# Reading an Antibody Interface on Archease, Change by Change

Our target is archease from Chloroflexota: MGFNEIKHTADWALLIWGENIETLFKEAARGMYALMSAQSSQTPRRIYEFSTYQTNLESQLVSFLSELLYCTEQEELIFDSFYFKLSDGGFAVKMEGSNITSIQRQIKAVTFHNLEIKQSNQGYQVEIVFDV

Our starting binder is an antibody Fv, a heavy and a light variable domain: VH: EVQLQQSGPELVQPGASVKISCKTSGYDLFEFIVHWVKQSHGKSLEWIGGIDEDSGQASYKQSFKDKATLTVDKSSSTAYMELNSLTSEDSAVYYCATGASVYWGQGTLVTVSA VL: DILLTQSPAILSVSPGERVSFSCRASQSVGTRLHWFQQRINGSPRLLIEYASLSMSGIPSRFSGSGSGTDFTLTINSVESEDIADYYCQQPGPNRFTFGSGTKLEIK

Structure prediction before any mutation:
Amino acid sequence: MGFNEIKHTADWALLIWGENIETLFKEAARGMYALMSAQSSQTPRRIYEFSTYQTNLESQLVSFLSELLYCTEQEELIFDSFYFKLSDGGFAVKMEGSNITSIQRQIKAVTFHNLEIKQSNQGYQVEIVFDV
Amino acid sequence: EVQLQQSGPELVQPGASVKISCKTSGYDLFEFIVHWVKQSHGKSLEWIGGIDEDSGQASYKQSFKDKATLTVDKSSSTAYMELNSLTSEDSAVYYCATGASVYWGQGTLVTVSA
Amino acid sequence: DILLTQSPAILSVSPGERVSFSCRASQSVGTRLHWFQQRINGSPRLLIEYASLSMSGIPSRFSGSGSGTDFTLTINSVESEDIADYYCQQPGPNRFTFGSGTKLEIK
Repeated sequence: MGFNEIKHTADWALLIWGENIETLFKEAARGMYALMSAQSSQTPRRIYEFSTYQTNLESQLVSFLSELLYCTEQEELIFDSFYFKLSDGGFAVKMEGSNITSIQRQIKAVTFHNLEIKQSNQGYQVEIVFDV
Repeated sequence: EVQLQQSGPELVQPGASVKISCKTSGYDLFEFIVHWVKQSHGKSLEWIGGIDEDSGQASYKQSFKDKATLTVDKSSSTAYMELNSLTSEDSAVYYCATGASVYWGQGTLVTVSA
Repeated sequence: DILLTQSPAILSVSPGERVSFSCRASQSVGTRLHWFQQRINGSPRLLIEYASLSMSGIPSRFSGSGSGTDFTLTINSVESEDIADYYCQQPGPNRFTFGSGTKLEIK
């Protein structure tokens, strides 16, 4: 599992990999927060839920990360704990986190640009491009 | 398939309290938080609050913080909402919902007699 | 807090007509906007999640569109069983906001 920033002249991008879809999504969230240089307090802890009945993995990933961006913008929250429930009928996650204390770079949106979750001998990987 | 069964209608006097139950049966992977919603006659839906079934941590709309108390009994898969200091403005149908608002109880009518 | 304004309050149409329900958010919510149907004496029923994604089992005549602040629910050819109130809803972290609703009547 892991992530790495991909440097391009105009793009903000991550390469993300994980053993399974749950790990891939968790590392995508961690990588996105790392790109933002986001820091949080320890307390108070807030619990949020997110779900979608979409079954397309790329759409689920974009919706998940977009929900995280929304929470950061609207509630000043970031999350460091994720409990996923995955099924053929959709995706749900219970997320726990706390208020941001600093953030250095803003992300406007998660994009579908060349978005494809690929199965590899290491599990799954994906390249994600952000609009900044 | 998930079903939410709410307790029956309540006729109560002003100043009293009422406790509404919401029992979940069946199976679904999307059951984290039980939400409670008020609908006064001829009016829109108004979110009251939600409670995490595992931890019992509750969140409330500001206008309901002093009116409603949410609890959960995890062993019986039952959530509760207690409404205190009832007035005629509390007369409404109250719903519970879970599964990201896909599964709804049948509603509980509360009537506060004048 | 996000305010959801639905218009009009009442839509009165004939069977087979196309009808559109409007919902406007007080600030951008991206695609985080859901549509519910509530028949008389019934519980709310989720039709469309995330502006345009139909729930399983929802008739194909229902569709949703929009992003940002302006959202539309459309019934391509209204049927008598579509008589209901329709609500938009914005999910938030540990809160939900419902619109004021639009009543659909069939003449």

Let me orient you. Each chain is numbered sequentially from its own first residue. The target surface we care about is a strand running from Arg46 to Thr52, the loop residues Tyr53 and Gln54 after it, neighbouring strand residues such as Tyr83, Lys85, Ala92 and Lys94, and a helix carrying Glu67, Tyr70, Cys71 and Glu75. So it offers greasy patches, two lysines on one side and two acids on the other. In the starting model, the heavy chain sits over the lysines and the light chain over the helix.

One caution: every structure here is a computed model, and every statement about binding is a computed prediction, not a measurement. In each round, I name the changes and you guess the outcome.

## Heavy D28G and E31K

We start in CDR-H1, the first heavy-chain loop. Heavy Asp28 has no lasting contact with the target, and heavy Glu31 only grazes target Lys85. The variant removes one acid and reverses the charge of the other.

Following D28G and E31K, the complex with the target is predicted to be about equally stable, so the starting design remains the best design so far. Gly28 touches nothing, and Lys31 still only grazes Lys85. Probably neither original side chain was doing much work.

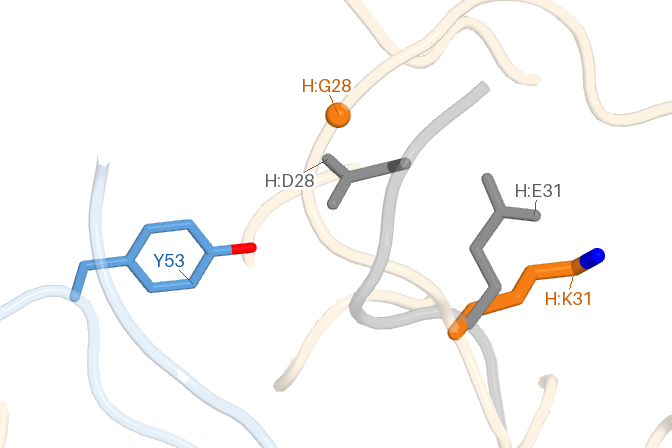
Close-up of heavy D28G and E31K, with the old side chains in gray, the new ones in orange and target Tyr53 in blue. These views use one predicted model apiece and draw its polar contacts as dashes; the text goes by what most predictions agree on, which may be fewer bonds.

## Heavy F30E and light P93F

Heavy Phe30, also in CDR-H1, lies against target Tyr53, Gly90, Phe91 and Ala92. Light Pro93, in CDR-L3, rests on Tyr48, Cys71 and Glu75. One change swaps an aromatic for an acid; the other brings an aromatic in.

After F30E and P93F, the binder is expected to show near parity in affinity with the best design so far, which stays in place. Glu30 gives up the greasy contacts and comes only marginally near Lys94. Phe93 keeps its predecessor's neighbours and adds Leu77. Elsewhere, light Gln90 loses its hydrogen bond to Tyr70. Gains and losses may offset each other, but the pair can't tell us which matters.

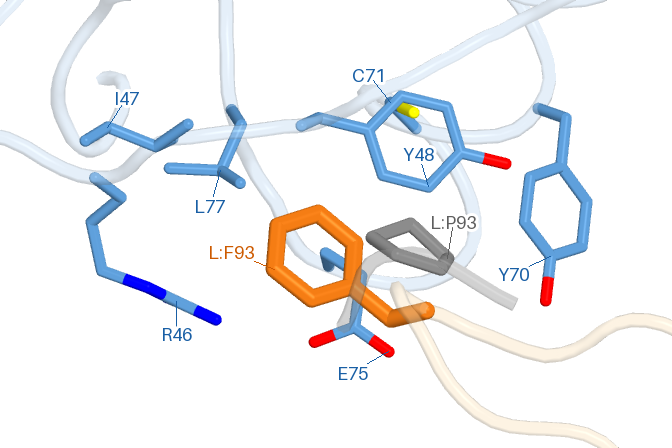
Close-up of light P93F beside target Arg46, Ile47, Tyr48, Tyr70, Cys71, Glu75 and Leu77.

## Light Q27E and E49R

Now the light chain alone. Gln27, in CDR-L1, hydrogen-bonds to target Gln74. Glu49, a framework residue, hydrogen-bonds to Thr52 and to the backbone of Tyr53. Here Gln27 gains a negative charge, and Glu49 becomes positive.

According to the structural model, Q27E and E49R together decrease binding to the target, and we keep the previous best. Glu27 has no steady contact. Arg49 finds Ser51 and still touches Tyr53, but both of Glu49's original hydrogen bonds are gone. Across the interface, the heavy Asp54 salt bridge to Lys94 disappears too. Losing polar contacts plausibly contributes, though the two changes aren't separated.

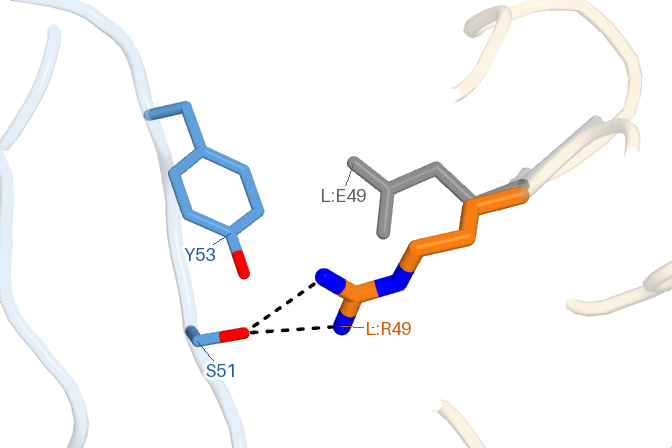
Close-up of light E49R with target Ser51 and Tyr53, the old binder laid onto the new pose.

## Heavy L29N and light N94Q

Heavy Leu29 packs against target Lys85 and Ser87. Light Asn94, in CDR-L3, lightly brushes Arg46, Ile47 and Tyr48. The variant makes position 29 polar and lengthens the side chain at 94.

The L29N and N94Q variant is predicted to bind about on par with the best design so far, so nothing carries forward. Asn29 keeps Lys85 but drops Ser87. Gln94 hydrogen-bonds to the backbone of Ile47 and packs on Ile47 and Tyr48. The longer amide probably helps it reach, yet the extra contacts bring no clear predicted benefit.

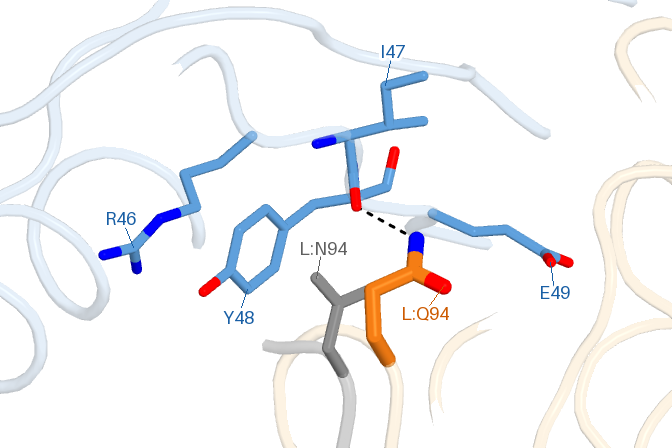
Close-up of light N94Q near target Arg46, Ile47, Tyr48 and Glu49.

## Heavy E31D and F32H

Back to CDR-H1. Glu31 still grazes Lys85, while its neighbour Phe32 is buried among target Tyr83, Lys85, Ala92, Val93 and Lys94. One change shortens an acid; the other replaces that phenylalanine with histidine.

Following E31D and F32H, the modelled complex is far less stable, and the variant is dropped. Neither new side chain holds a steady target contact, and the whole binding pose shifts. Heavy Ile33 loses its contacts with Glu49, and heavy Asp52 loses its salt bridge to Lys94. Histidine is smaller and more polar than phenylalanine, so it may be a poor substitute in this greasy spot.

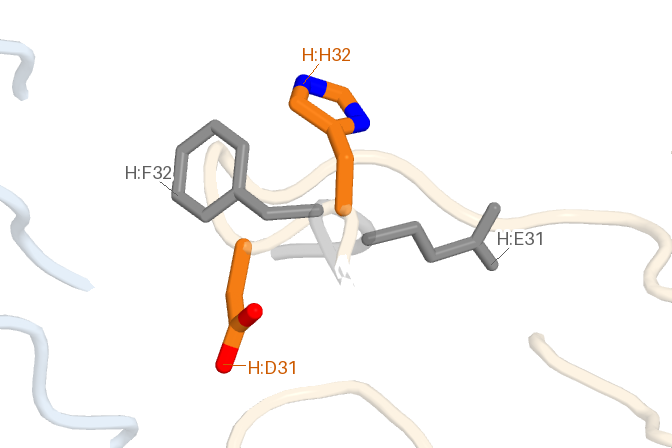
Close-up of heavy E31D and F32H, the old binder laid onto the new pose, with no target residue close enough to be drawn.

## Heavy E31K and I33S, light P93F

Two of these changes are familiar. The new one is at heavy Ile33, which packs on target Glu49 and also bonds to it through its backbone. Glu31 and Pro93 have the contacts we've already seen.

After E31K, I33S and P93F, the binder should show roughly the same predicted affinity as the best design so far, which stays. Lys31 makes a backbone hydrogen bond to Lys85, Ser33 hydrogen-bonds to Glu49 with its side chain, and Phe93 packs on Tyr48, Glu75 and Leu77. Serine's hydroxyl suits an acid, but it replaces greasy packing and a backbone bond, which may explain the balance.

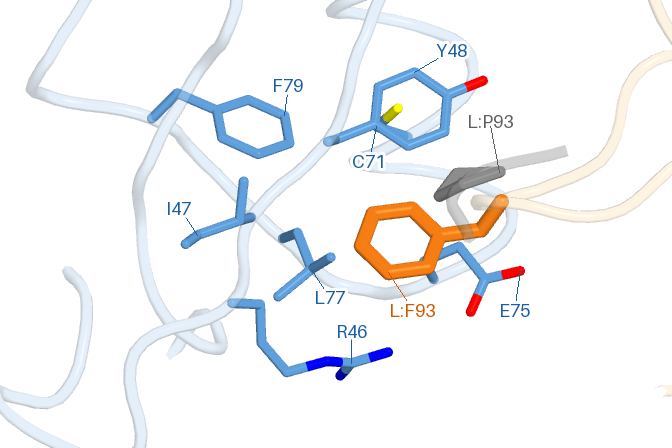
Close-up of light P93F with target Arg46, Ile47, Tyr48, Cys71, Glu75, Leu77 and Phe79.

## Heavy S101L, light L53N and P93F

Heavy Ser101, in CDR-H3, has no steady target contact. Light Leu53, in CDR-L2, packs on target Gln54. Pro93 is back on Tyr48, Cys71 and Glu75. The variant puts a leucine in H3, a polar residue in L2 and phenylalanine at 93.

According to the structural model, S101L, L53N and P93F increase binding to the target, and all three carry forward in a new best design. Neither Leu101 nor Asn53 holds a steady contact. Phe93 packs on Arg46, Tyr48 and Leu77, and the backbone of heavy Ala100 now bonds to Glu49. The larger aromatic surface at 93 may help, but the same change sat in two variants at parity, so it can't take the credit alone.

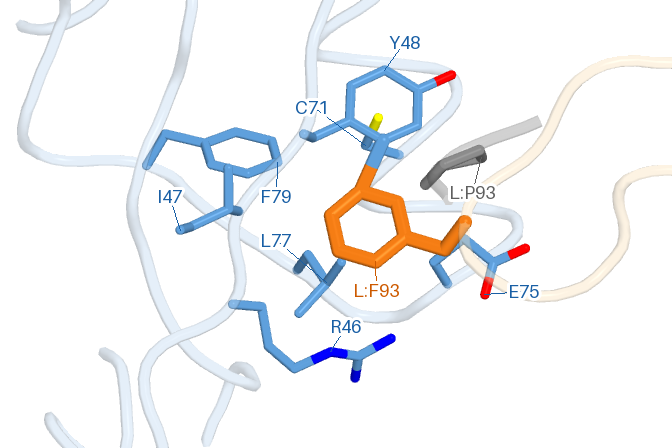
Close-up of light P93F beside target Arg46, Ile47, Tyr48, Cys71, Glu75, Leu77 and Phe79.

## Heavy F30E, light G92D and R95D

In this new best, heavy Phe30 and light Arg95 have no steady contact, and light Gly92 just brushes target Tyr48. All three positions become acidic.

The F30E, G92D and R95D variant is predicted to bind far more weakly than the best design so far, so it's discarded. Asp92 merely brushes Tyr70, while Glu30 and Asp95 touch nothing steadily. The contacts alone don't explain the drop. One possibility is that added negative charge in CDR-L3 sits poorly near the target's acidic helix.

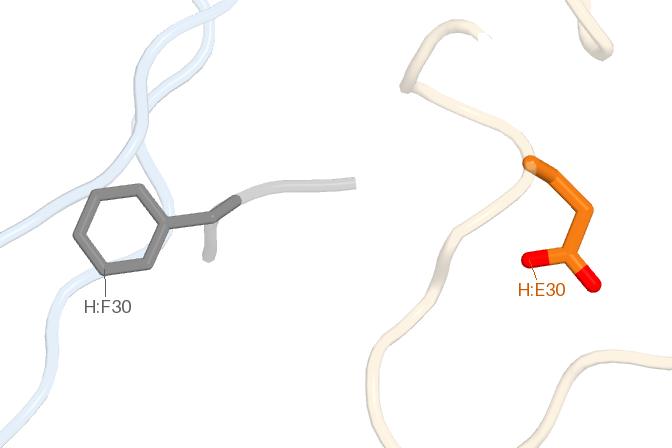
Close-up of heavy F30E, the old binder laid onto the new pose, with no target residue close enough to be drawn.

## Light R32S, F93V and R95K

Light Arg32, in CDR-L1, forms a salt bridge with target Glu67, hydrogen-bonds to Tyr48 and packs on Tyr70. Phe93 covers Arg46, Tyr48 and Leu77, and Arg95 is idle. The changes shorten the first, shrink the second and keep the third positive.

Following R32S, F93V and R95K, the complex is predicted to be far less stable, and the best design so far is unchanged. Ser32 retains only a hydrogen bond to Glu67. Val93 packs on Tyr48, Cys71, Glu75 and Leu77, and Lys95 gains a salt bridge with Glu75. That new bridge evidently doesn't rescue the set; the lost charge at 32 is a plausible culprit, though not an isolated one.

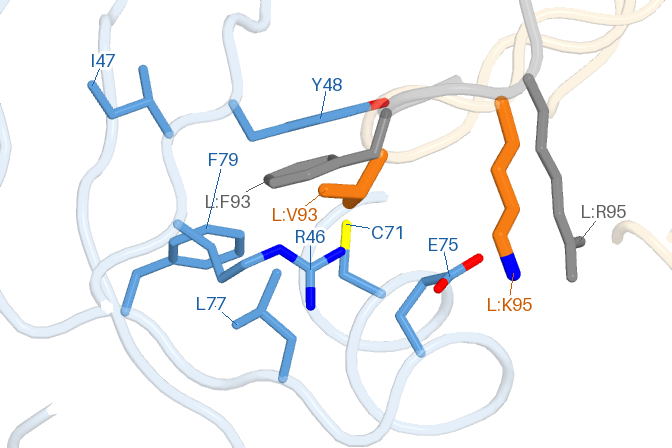
Close-up of light F93V and R95K with target Arg46, Ile47, Tyr48, Cys71, Glu75, Leu77 and Phe79.

## Heavy F32L and light F93I

Two aromatics become aliphatic here. Heavy Phe32 packs on target Lys85, Ala92, Val93 and Lys94; light Phe93 packs on Arg46, Tyr48 and Leu77.

After F32L and F93I, the binder is expected to show a loss in affinity relative to the best design so far, which we keep. Leu32 has no steady contact at all. Ile93 still packs, now on Tyr48, Cys71 and Glu75. Leucine's smaller, non-aromatic side chain may not fill phenylalanine's place at heavy 32.

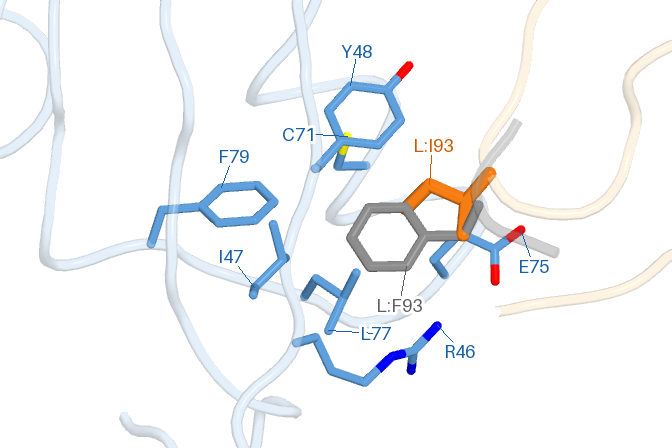
Close-up of light F93I near target Arg46, Ile47, Tyr48, Cys71, Glu75, Leu77 and Phe79.

## Heavy L29F and F30V

In the current best, heavy Leu29 only grazes target Lys85, and heavy Phe30 has no lasting contact. The variant moves the aromatic from 30 to 29, leaving valine behind.

According to the structural model, L29F and F30V leave binding to the target essentially unaffected, and neither is kept. Phe29 now packs on Lys85, and Val30 grazes it. This edge of the interface appears tolerant, perhaps because little depends on it.

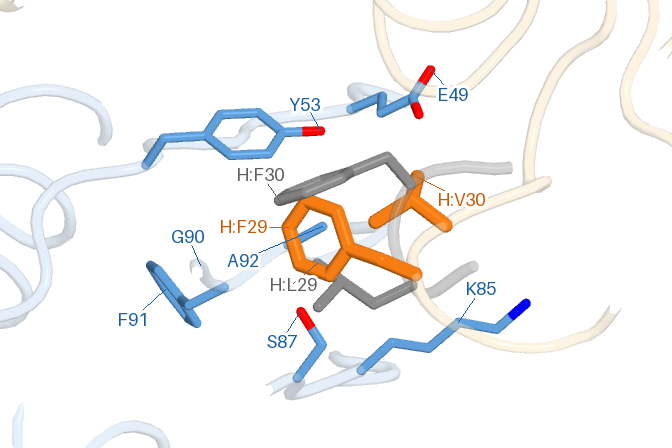
Close-up of heavy L29F and F30V with target Glu49, Tyr53, Lys85, Ser87, Gly90, Phe91 and Ala92.

## Heavy I33V, light E49W and F93Y

Heavy Ile33 packs on target Glu49. Light Glu49 holds its hydrogen bonds to Thr52 and the Tyr53 backbone, and light Phe93 packs on Arg46, Tyr48 and Leu77. The changes trim the first, make the second a large aromatic and add a hydroxyl to the third.

The I33V, E49W and F93Y variant is predicted to bind less tightly than the best design so far, and it goes no further. Val33 still contacts Glu49, and Tyr93 even gains a hydrogen bond to Arg46. Trp49 packs on Thr52, Tyr53 and Gln54 but makes neither of the old hydrogen bonds. That loss of polarity is a reasonable suspect.

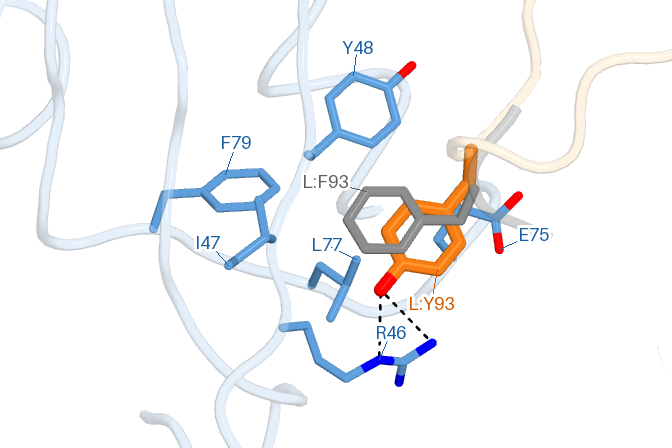
Close-up of light F93Y beside target Arg46, Ile47, Tyr48, Glu75, Leu77 and Phe79.

## Heavy E31K and I33S

This pair returns, now on a background that already has Phe93, Asn53 and Leu101. Heavy Glu31 grazes target Lys85, and heavy Ile33 packs on Glu49.

Following E31K and I33S, the complex is predicted to be more stable, and both changes join the best design so far. The pose shifts. Lys31 packs on Tyr83 and makes a backbone hydrogen bond to Lys94; Ser33 bonds to Glu49 through both backbone and side chain. Serine's polarity fits that acid, a likely part of the gain, although heavy Asp52 now sits uncomfortably close to Glu49.

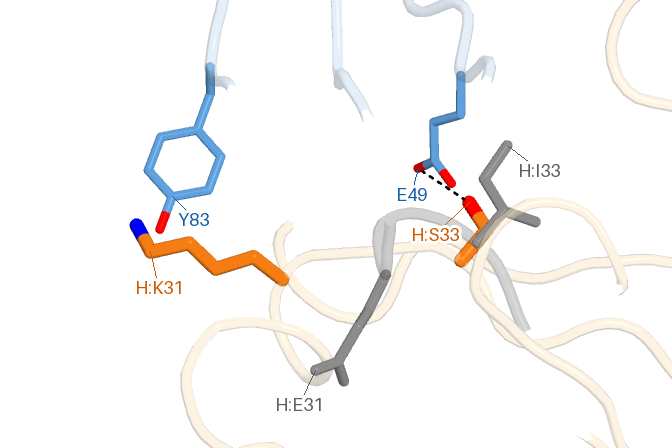
Close-up of heavy E31K and I33S with target Glu49 and Tyr83, the old binder laid onto the new pose.

## Heavy G99I and V102L

On to CDR-H3. Gly99 makes a backbone hydrogen bond to target Ser51, and Val102 packs on Tyr53. Both changes enlarge a greasy side chain, or supply one where there was none.

After G99I and V102L, the binder is expected to show a gain in affinity over the best design so far, and both carry forward. Ile99 packs on Ala92 at the cost of the Ser51 bond, and Leu102 stays on Tyr53. Light Asn53 also picks up a hydrogen bond to the Tyr53 backbone. Extra hydrophobic surface is the plausible reason, shared between the two.

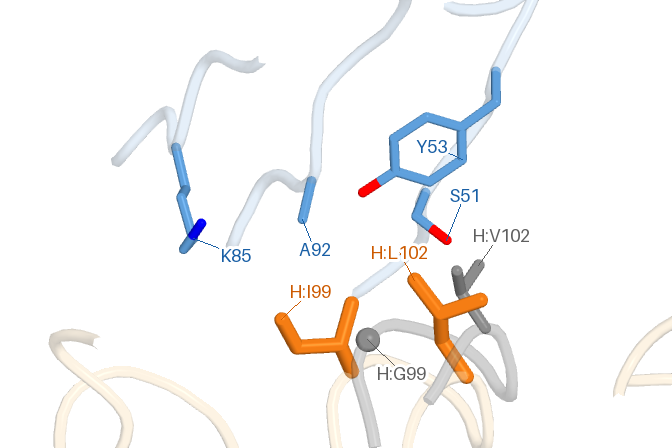
Close-up of heavy G99I and V102L near target Ser51, Tyr53, Lys85 and Ala92.

## Light R32F and M55L

Light Arg32 holds its salt bridge to target Glu67, hydrogen-bonds to Tyr48 and Tyr70, and packs on Tyr70. Light Met55, in CDR-L2, packs on Tyr53. The variant trades the arginine for an aromatic and the methionine for leucine.

According to the structural model, R32F and M55L decrease binding to the target, so neither is kept. Phe32 packs on Glu67 and Tyr70, but it can't replace the charge or the hydrogen bonds. Leu55 only grazes Tyr53.

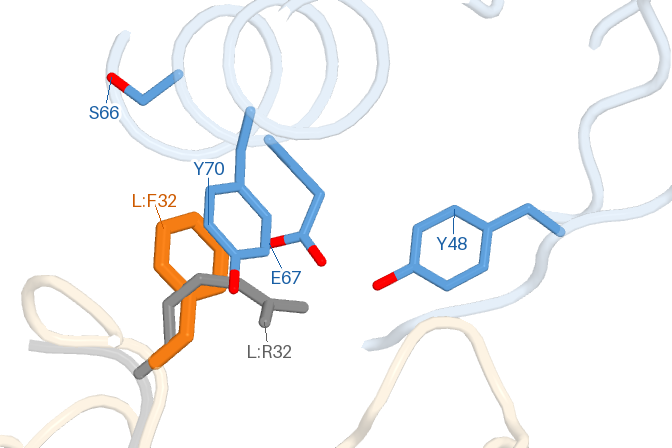
Close-up of light R32F with target Tyr48, Ser66, Glu67 and Tyr70.

## The design we end with

The overall best is therefore the variant that added G99I and V102L, and it is predicted to bind far better than the start. It carries heavy Lys31, Ser33, Ile99, Leu101 and Leu102, with light Asn53 and Phe93: VH: EVQLQQSGPELVQPGASVKISCKTSGYDLFKFSVHWVKQSHGKSLEWIGGIDEDSGQASYKQSFKDKATLTVDKSSSTAYMELNSLTSEDSAVYYCATIALLYWGQGTLVTVSA VL: DILLTQSPAILSVSPGERVSFSCRASQSVGTRLHWFQQRINGSPRLLIEYASNSMSGIPSRFSGSGSGTDFTLTINSVESEDIADYYCQQPGFNRFTFGSGTKLEIK

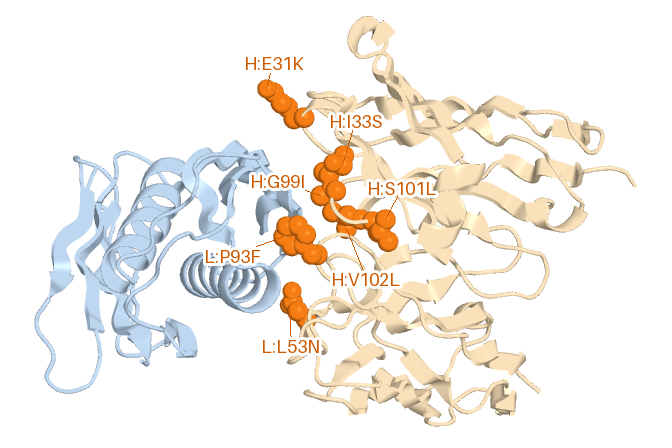
The whole final complex, target in pale blue and binder in pale orange, with the side chains that differ from the start as orange spheres.

## What this target wants from a binder

The predictions favor an aromatic at heavy 32, against Tyr83, Lys85 and the strand from Ala92 to Lys94. Histidine and leucine both lose those contacts and rank lower, though each had company.

They favor arginine at light 32, facing Glu67 and Tyr70, since the variants with serine and phenylalanine there are both predicted to be worse. They favor glutamate at light 49, hydrogen-bonding at Thr52 and Tyr53; the variants with arginine and tryptophan there also rank lower.

At light 93, phenylalanine is the best-supported choice against Tyr48 and Leu77; valine, isoleucine and tyrosine appear only in losing sets, never alone. Heavy Lys31 with Ser33 is predicted to help as a pair, but only on the later background. Larger greasy residues at heavy 99 and 102 are also predicted to help as a pair, near Ala92 and Tyr53.

Avoid trading away the polar anchors at light 32 and 49 for greasy bulk, and be wary of adding acids to CDR-L3 near the helix. Heavy 29 looks forgiving. And remember that more contacts don't guarantee a better prediction: several variants gained some and still went nowhere.